Designing a minibinder against a phage head morphogenesis domain-containing protein

The binder covers a largely helical surface of this phage head morphogenesis domain-containing protein, where aromatic and aliphatic side chains form a patch edged with charged residues. All structures and binding effects described here come from computation, not experiment.

Target sequence: MKARADIAIQRALSGFGIDYDDAIELIRNADNLDNEQSVQRNIIMAAVSNLVDFSVVEEYQMADDMAELESSLSEDEVEEMDEEDWFNLYLPVFRRFNDTYMRTENQDAEYAMIVAAWFATIKNETVLMYMTQGDERVRPWHLQYEGYTAPKSSFPAWLIPPIEHQCRCYLVEDTASVIGSMKAAASVPEMPEWFNRTFKESVALGGRIFSDEHPYFQVDERHVGRLNAIAQRIKDYYFNNAKG

Starting binder, 93 residues: SLEIPLLFLLIRYILRRKARREGDEEMASVIQAAMDSIAHVIIEQIGPDEYLYEVDVTYDNGKRKHVIFEVTLEKVNGEYALKGLNLEVEDLN

Initially, the binder's first helix lies across the target's Met66, Trp86, Phe87, Tyr90, Leu91 and Phe94. Its fourth strand runs alongside, and its second helix reaches the target's Arg226, Ile230 and Arg233. Each mutant is made from, and compared with, the best design so far, called the baseline.

1. Is the mutant with Leu10→Arg and Lys83→Glu predicted to improve on the baseline? No, it is a large step backward, with no reliable binding pose. In the first helix, Leu10 sits against the target's Met66, Phe87, Leu91 and Phe94, while Lys83 in the fourth strand forms a salt bridge with the target's Glu84. Burying a charge and turning an attraction into a repulsion could each be costly, and this pair cannot separate them.

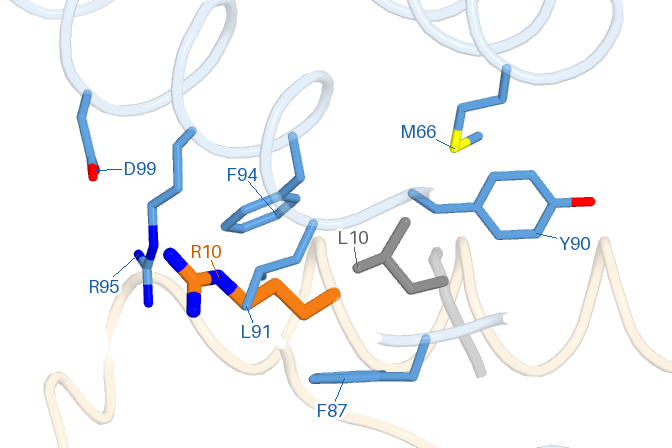
Leu10→Arg laid onto the earlier pose near the target's Phe87, Leu91 and Phe94, with the old side chain gray, the new one orange and target residues blue. Throughout, dashed lines are the polar contacts of just the one model drawn; a bond that most other predictions lack is treated as absent in the text.

2. Would Leu2→Glu leave the binder holding the target any differently? Yes, it is predicted to bind more strongly. Leu2, in the N-terminal loop, rests on the target's Ile7, whereas glutamate only grazes it, and the binder's Leu6 gains a contact with the target's Ala3. A polar residue may suit this edge position and let the helix settle better. Glu2 joins the baseline.

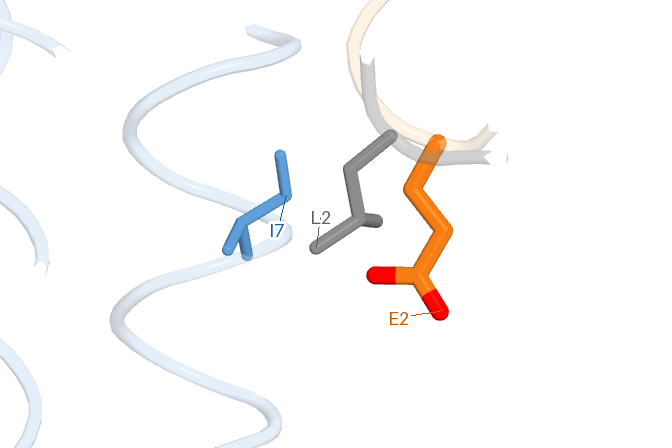
Leu2→Glu beside the target's Ile7.

3. If we introduce Leu7→Ala and Leu9→Lys in the first helix, does predicted binding go down? Yes, it drops sharply. Leu7 contacts the target's Phe87 and Phe94, but alanine reaches only Phe87. Position 9 leaves the target's Glu59 and Met62 for Phe94, and the pose shifts, taking the binder's Leu6 off the target's Ala3, Arg4 and Ile7. Both mutations remove hydrophobic bulk, so either could be responsible.

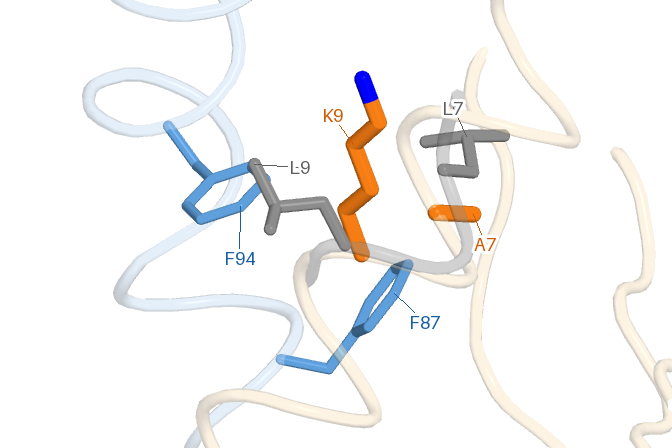
Leu7→Ala and Leu9→Lys near the target's Phe87 and Phe94, with the old binder laid onto the new pose.

4. Do Leu9→Lys and Leu87→Glu disrupt association with the target? No, the prediction is that they promote it. Lys9 gives up leucine's contact with the target's Met62, stays against Glu59 and hydrogen-bonds to Asn98, a polar setting that plausibly suits an amine. The binder's Tyr13 and Arg17 gain hydrogen bonds to the target's Glu59 and Tyr90, respectively. Position 87, in the fourth strand, has no lasting target contact with either side chain. The credit cannot be divided, and both mutations enter the baseline.

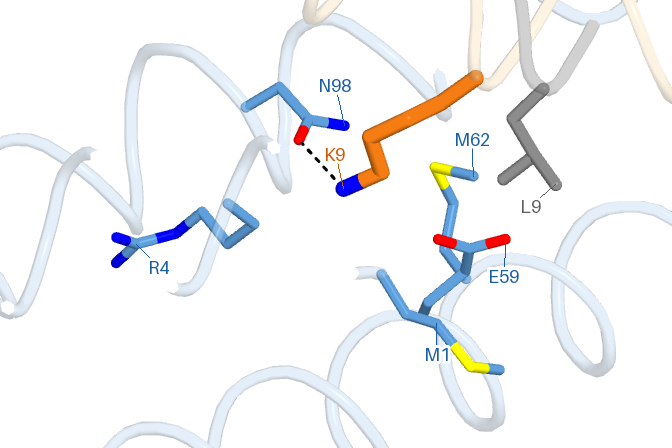
Leu9→Lys among the target's Glu59, Met62 and Asn98.

5. Is Leu7→Ala alone likely to make the binder stickier? No, it is predicted to be far less sticky. Leucine lies against the target's Phe94, while alanine contacts Phe87 instead, and the binder's Leu6 again leaves the target's Ala3, Arg4 and Ile7. Leucine's reach probably keeps the helix seated, and losing it could account for the drop in mutant 3.

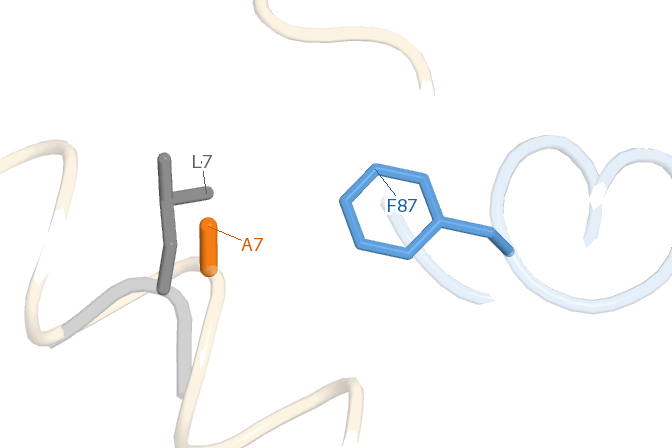
Leu7→Ala near the target's Phe87, with the old binder laid onto the new pose.

6. After His40→Asn in the first strand, does predicted binding fall? Yes, it falls. Neither side chain makes steady contact with the target. Elsewhere, the binder's Ile38 gains the target's Ile234, but the hydrogen bond from its Tyr13 to the target's Glu59 disappears. Any effect is presumably indirect.

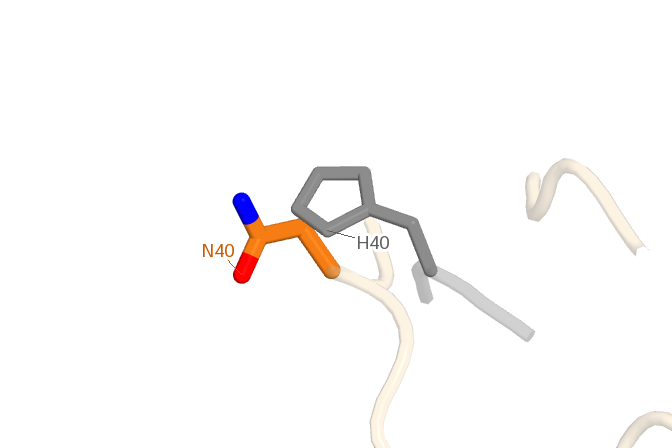
His40→Asn, with no target residue close enough to draw.

7. Are Pro5→Ile and Leu85→Phe predicted to be an improvement on the baseline? No, the two designs are roughly equal. Position 5, in the first helix, only brushes the target's Ala3 with either side chain, and position 85, in the fourth strand, keeps its contact with the target's Glu83. The added bulk seems to find little to grip, and the baseline stays.

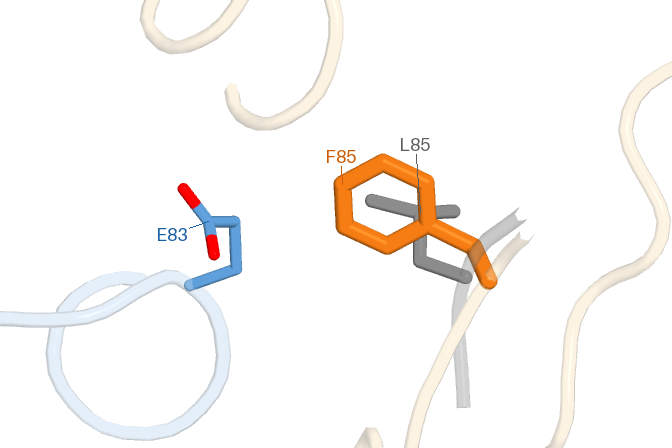
Leu85→Phe beside the target's Glu83.

8. Would Ile11→Ser change how the binder holds the target? Yes, it is predicted to bind much more weakly. From the first helix, Ile11 presses against the target's Phe87, whereas serine has no consistent target contact. The binder's Leu6 also loses the target's Ala3, Arg4 and Ile7. A small polar side chain probably cannot cover the aromatic ring.

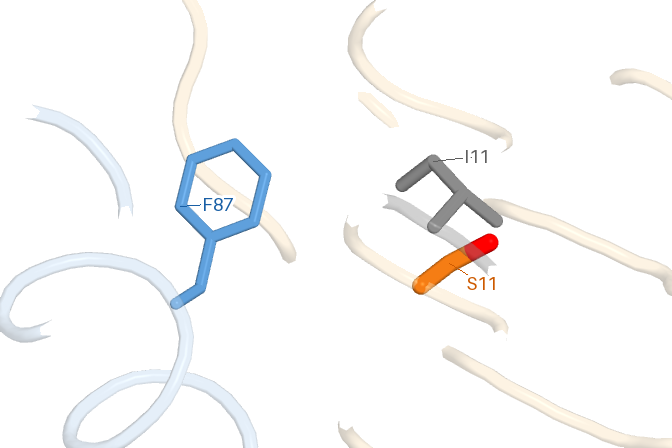
Ile11→Ser near the target's Phe87.

9. If we introduce Ala81→Lys in the fourth strand, does binding go down? Yes, in the model it drops. Alanine just skims the target's Phe87, and lysine skims Phe87 and Asn88 without finding a charged partner. The binder's Leu6 loses the target's Ala3, Arg4 and Phe94. A long, charged side chain beside the hydrophobic patch may disturb the fit.

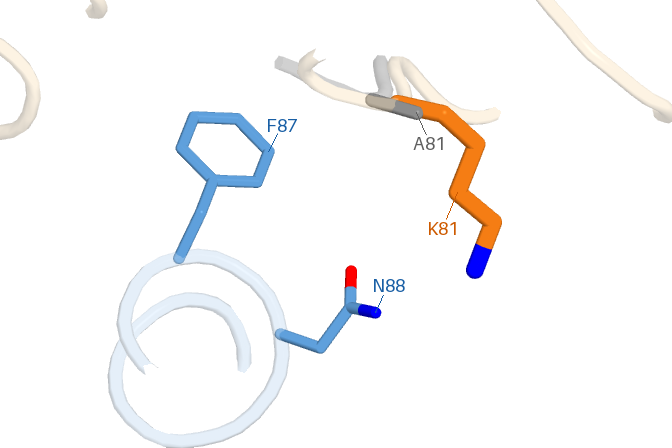
Ala81→Lys near the target's Phe87 and Asn88.

10. Do Ile43→Leu and Asn61→Asp disrupt association? Yes, association is predicted to suffer. Position 43 in the first strand and position 61 in a loop lack steady target contacts before and after. The binder's Tyr13 loses its hydrogen bond to the target's Glu59, though other contacts appear. The contacts do not explain the result or single out either mutation.

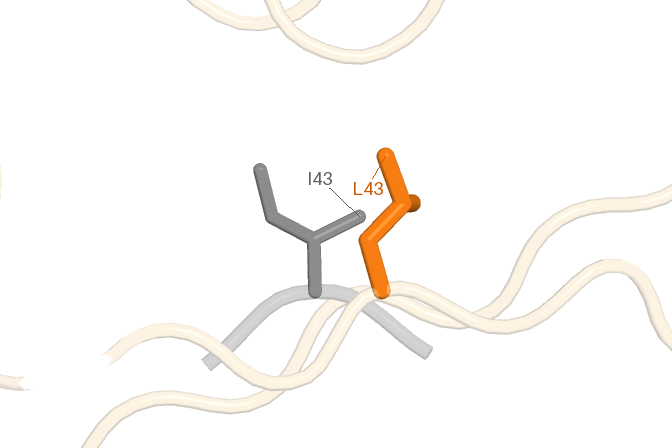
Ile43→Leu, with no target residue near enough to show.

11. Is Gln32→Phe in the second helix likely to make the binder stickier? No, the model makes it much less sticky. Glutamine lightly touches the target's Arg226, phenylalanine finds no regular partner, and the bond from the binder's Tyr13 to the target's Glu59 is lost. These modest changes leave so large a drop unexplained.

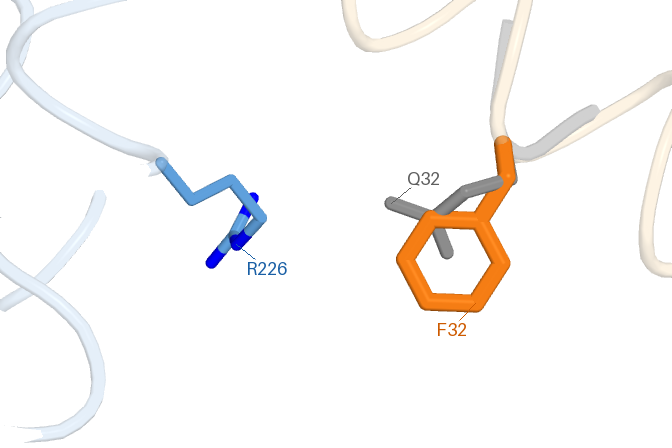
Gln32→Phe near the target's Arg226.

12. After Arg21→His in the first helix, is binding expected to decline? Yes, it declines. Arginine grazes the target's Met81 and Glu83, and histidine grazes the target's Val78 and Glu79. The binder's Tyr13 and Arg17 lose their hydrogen bonds to the target's Glu59 and Tyr90. Arginine's positive charge may suit this acidic stretch better than a mostly neutral histidine.

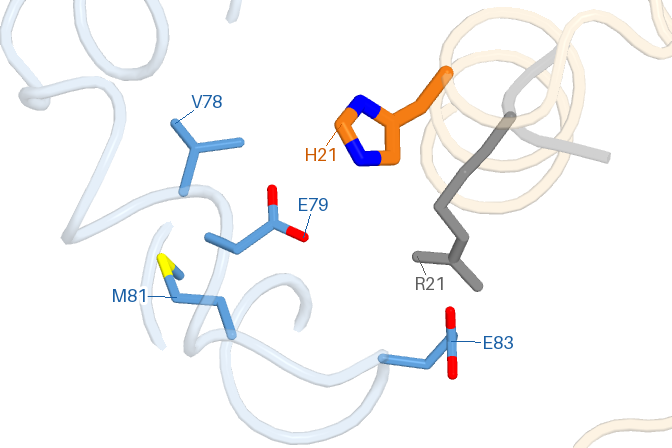
Arg21→His near the target's Val78, Glu79, Met81 and Glu83.

13. Is Ile11→Phe predicted to improve on the baseline? No, it is a big step backward. Phenylalanine still contacts the target's Phe87, but the binder's Leu10 loses the target's Tyr90 while gaining Met66, and the hydrogen bonds of its Tyr13 and Arg17 disappear. Taken with the serine mutant, this suggests that position 11 needs the right size and shape as well as hydrophobicity.

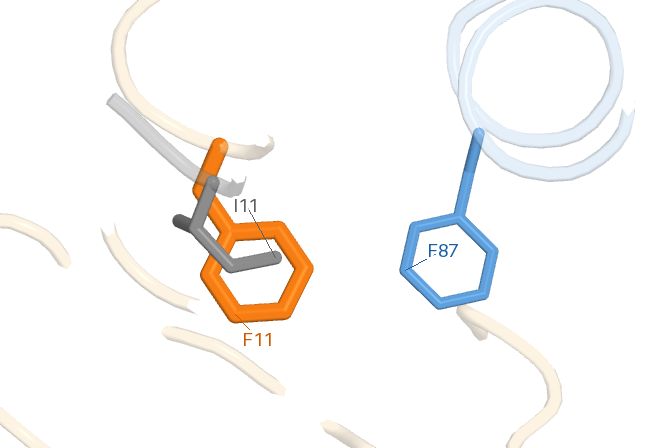
Ile11→Phe against the target's Phe87.

14. Would Leu7→Ala together with Ala81→Lys alter binding? Yes, predicted binding is far weaker. Leucine's firm contact with the target's Phe94 becomes a light touch on Phe87 and Phe94. Lys81 reaches beyond Phe87 to the target's Asn88 and Leu91, but only brushes all three. Each mutation is unfavorable alone, and lysine does not appear to replace the lost packing.

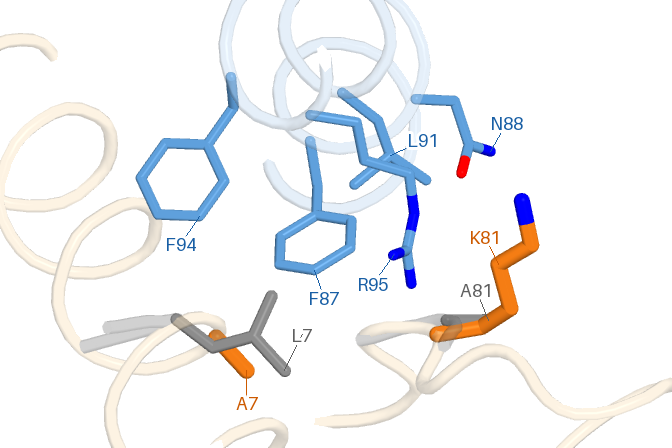
Leu7→Ala and Ala81→Lys near the target's Phe87, Asn88, Leu91, Phe94 and Arg95.

15. If we combine Ile11→Ser with Ala81→Lys, does predicted binding go down? Yes, it drops steeply. Position 11 loses its hold on the target's Phe87, and position 81 trades a glancing contact with that ring for one with the target's Glu84. The binder's Leu6 leaves the target's Ala3, Arg4 and Ile7, as it does with serine alone, which is probably enough to explain the drop.

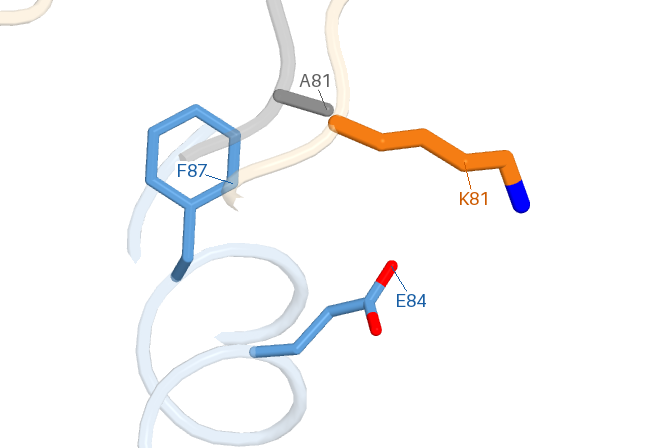
Ala81→Lys near the target's Glu84 and Phe87.

The best design is mutant 4, which carries Leu2→Glu, Leu9→Lys and Leu87→Glu. It is predicted to bind far better than the starting binder, and its interface is modelled with confidence.

Final binder: SEEIPLLFKLIRYILRRKARREGDEEMASVIQAAMDSIAHVIIEQIGPDEYLYEVDVTYDNGKRKHVIFEVTLEKVNGEYALKGLNEEVEDLN

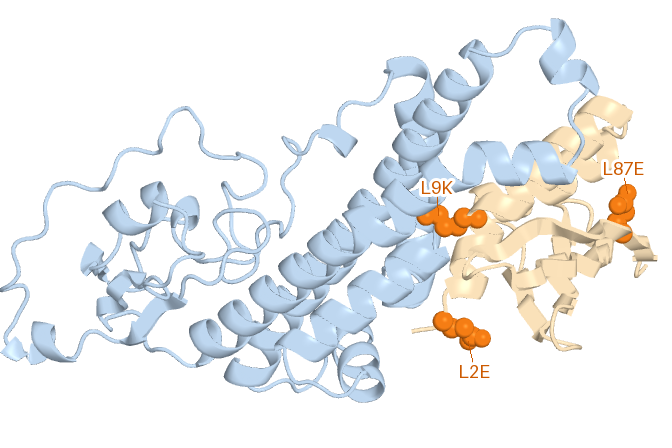
The whole final complex, with the target pale blue, the binder pale orange and the side chains that differ from the start as orange spheres.

The predictions favor a closely fitted aliphatic face on the binder's first helix, with Leu6, Leu7, Leu10, Ile11 and Ile14 covering the target's patch around Phe87, Tyr90 and Phe94. The evidence is clearest for leucine at position 7 and isoleucine at position 11. Leu73 and Leu82 add further cover for the target's Phe87 from the strands.

Around that core, the predictions favor polar side chains: glutamate at binder position 2 and, tested successfully only alongside Glu87, lysine at position 9. The binder's Tyr13 and Arg17 hydrogen-bond to the target's Glu59 and Tyr90. Salt bridges, none tested alone, join the binder's Glu3 and Glu79 to the target's Arg95, its Arg17 to Glu70, its Asp36 to Arg226 and its Lys83 to Glu84.

In the binder, the predictions argue against shrinking position 7 or 11, placing phenylalanine at 11 or 32, lysine at 81 or histidine at 21, and combining Arg10 with Glu83. They also favor caution away from the interface, since mutations with no steady target contact can still weaken modelled binding.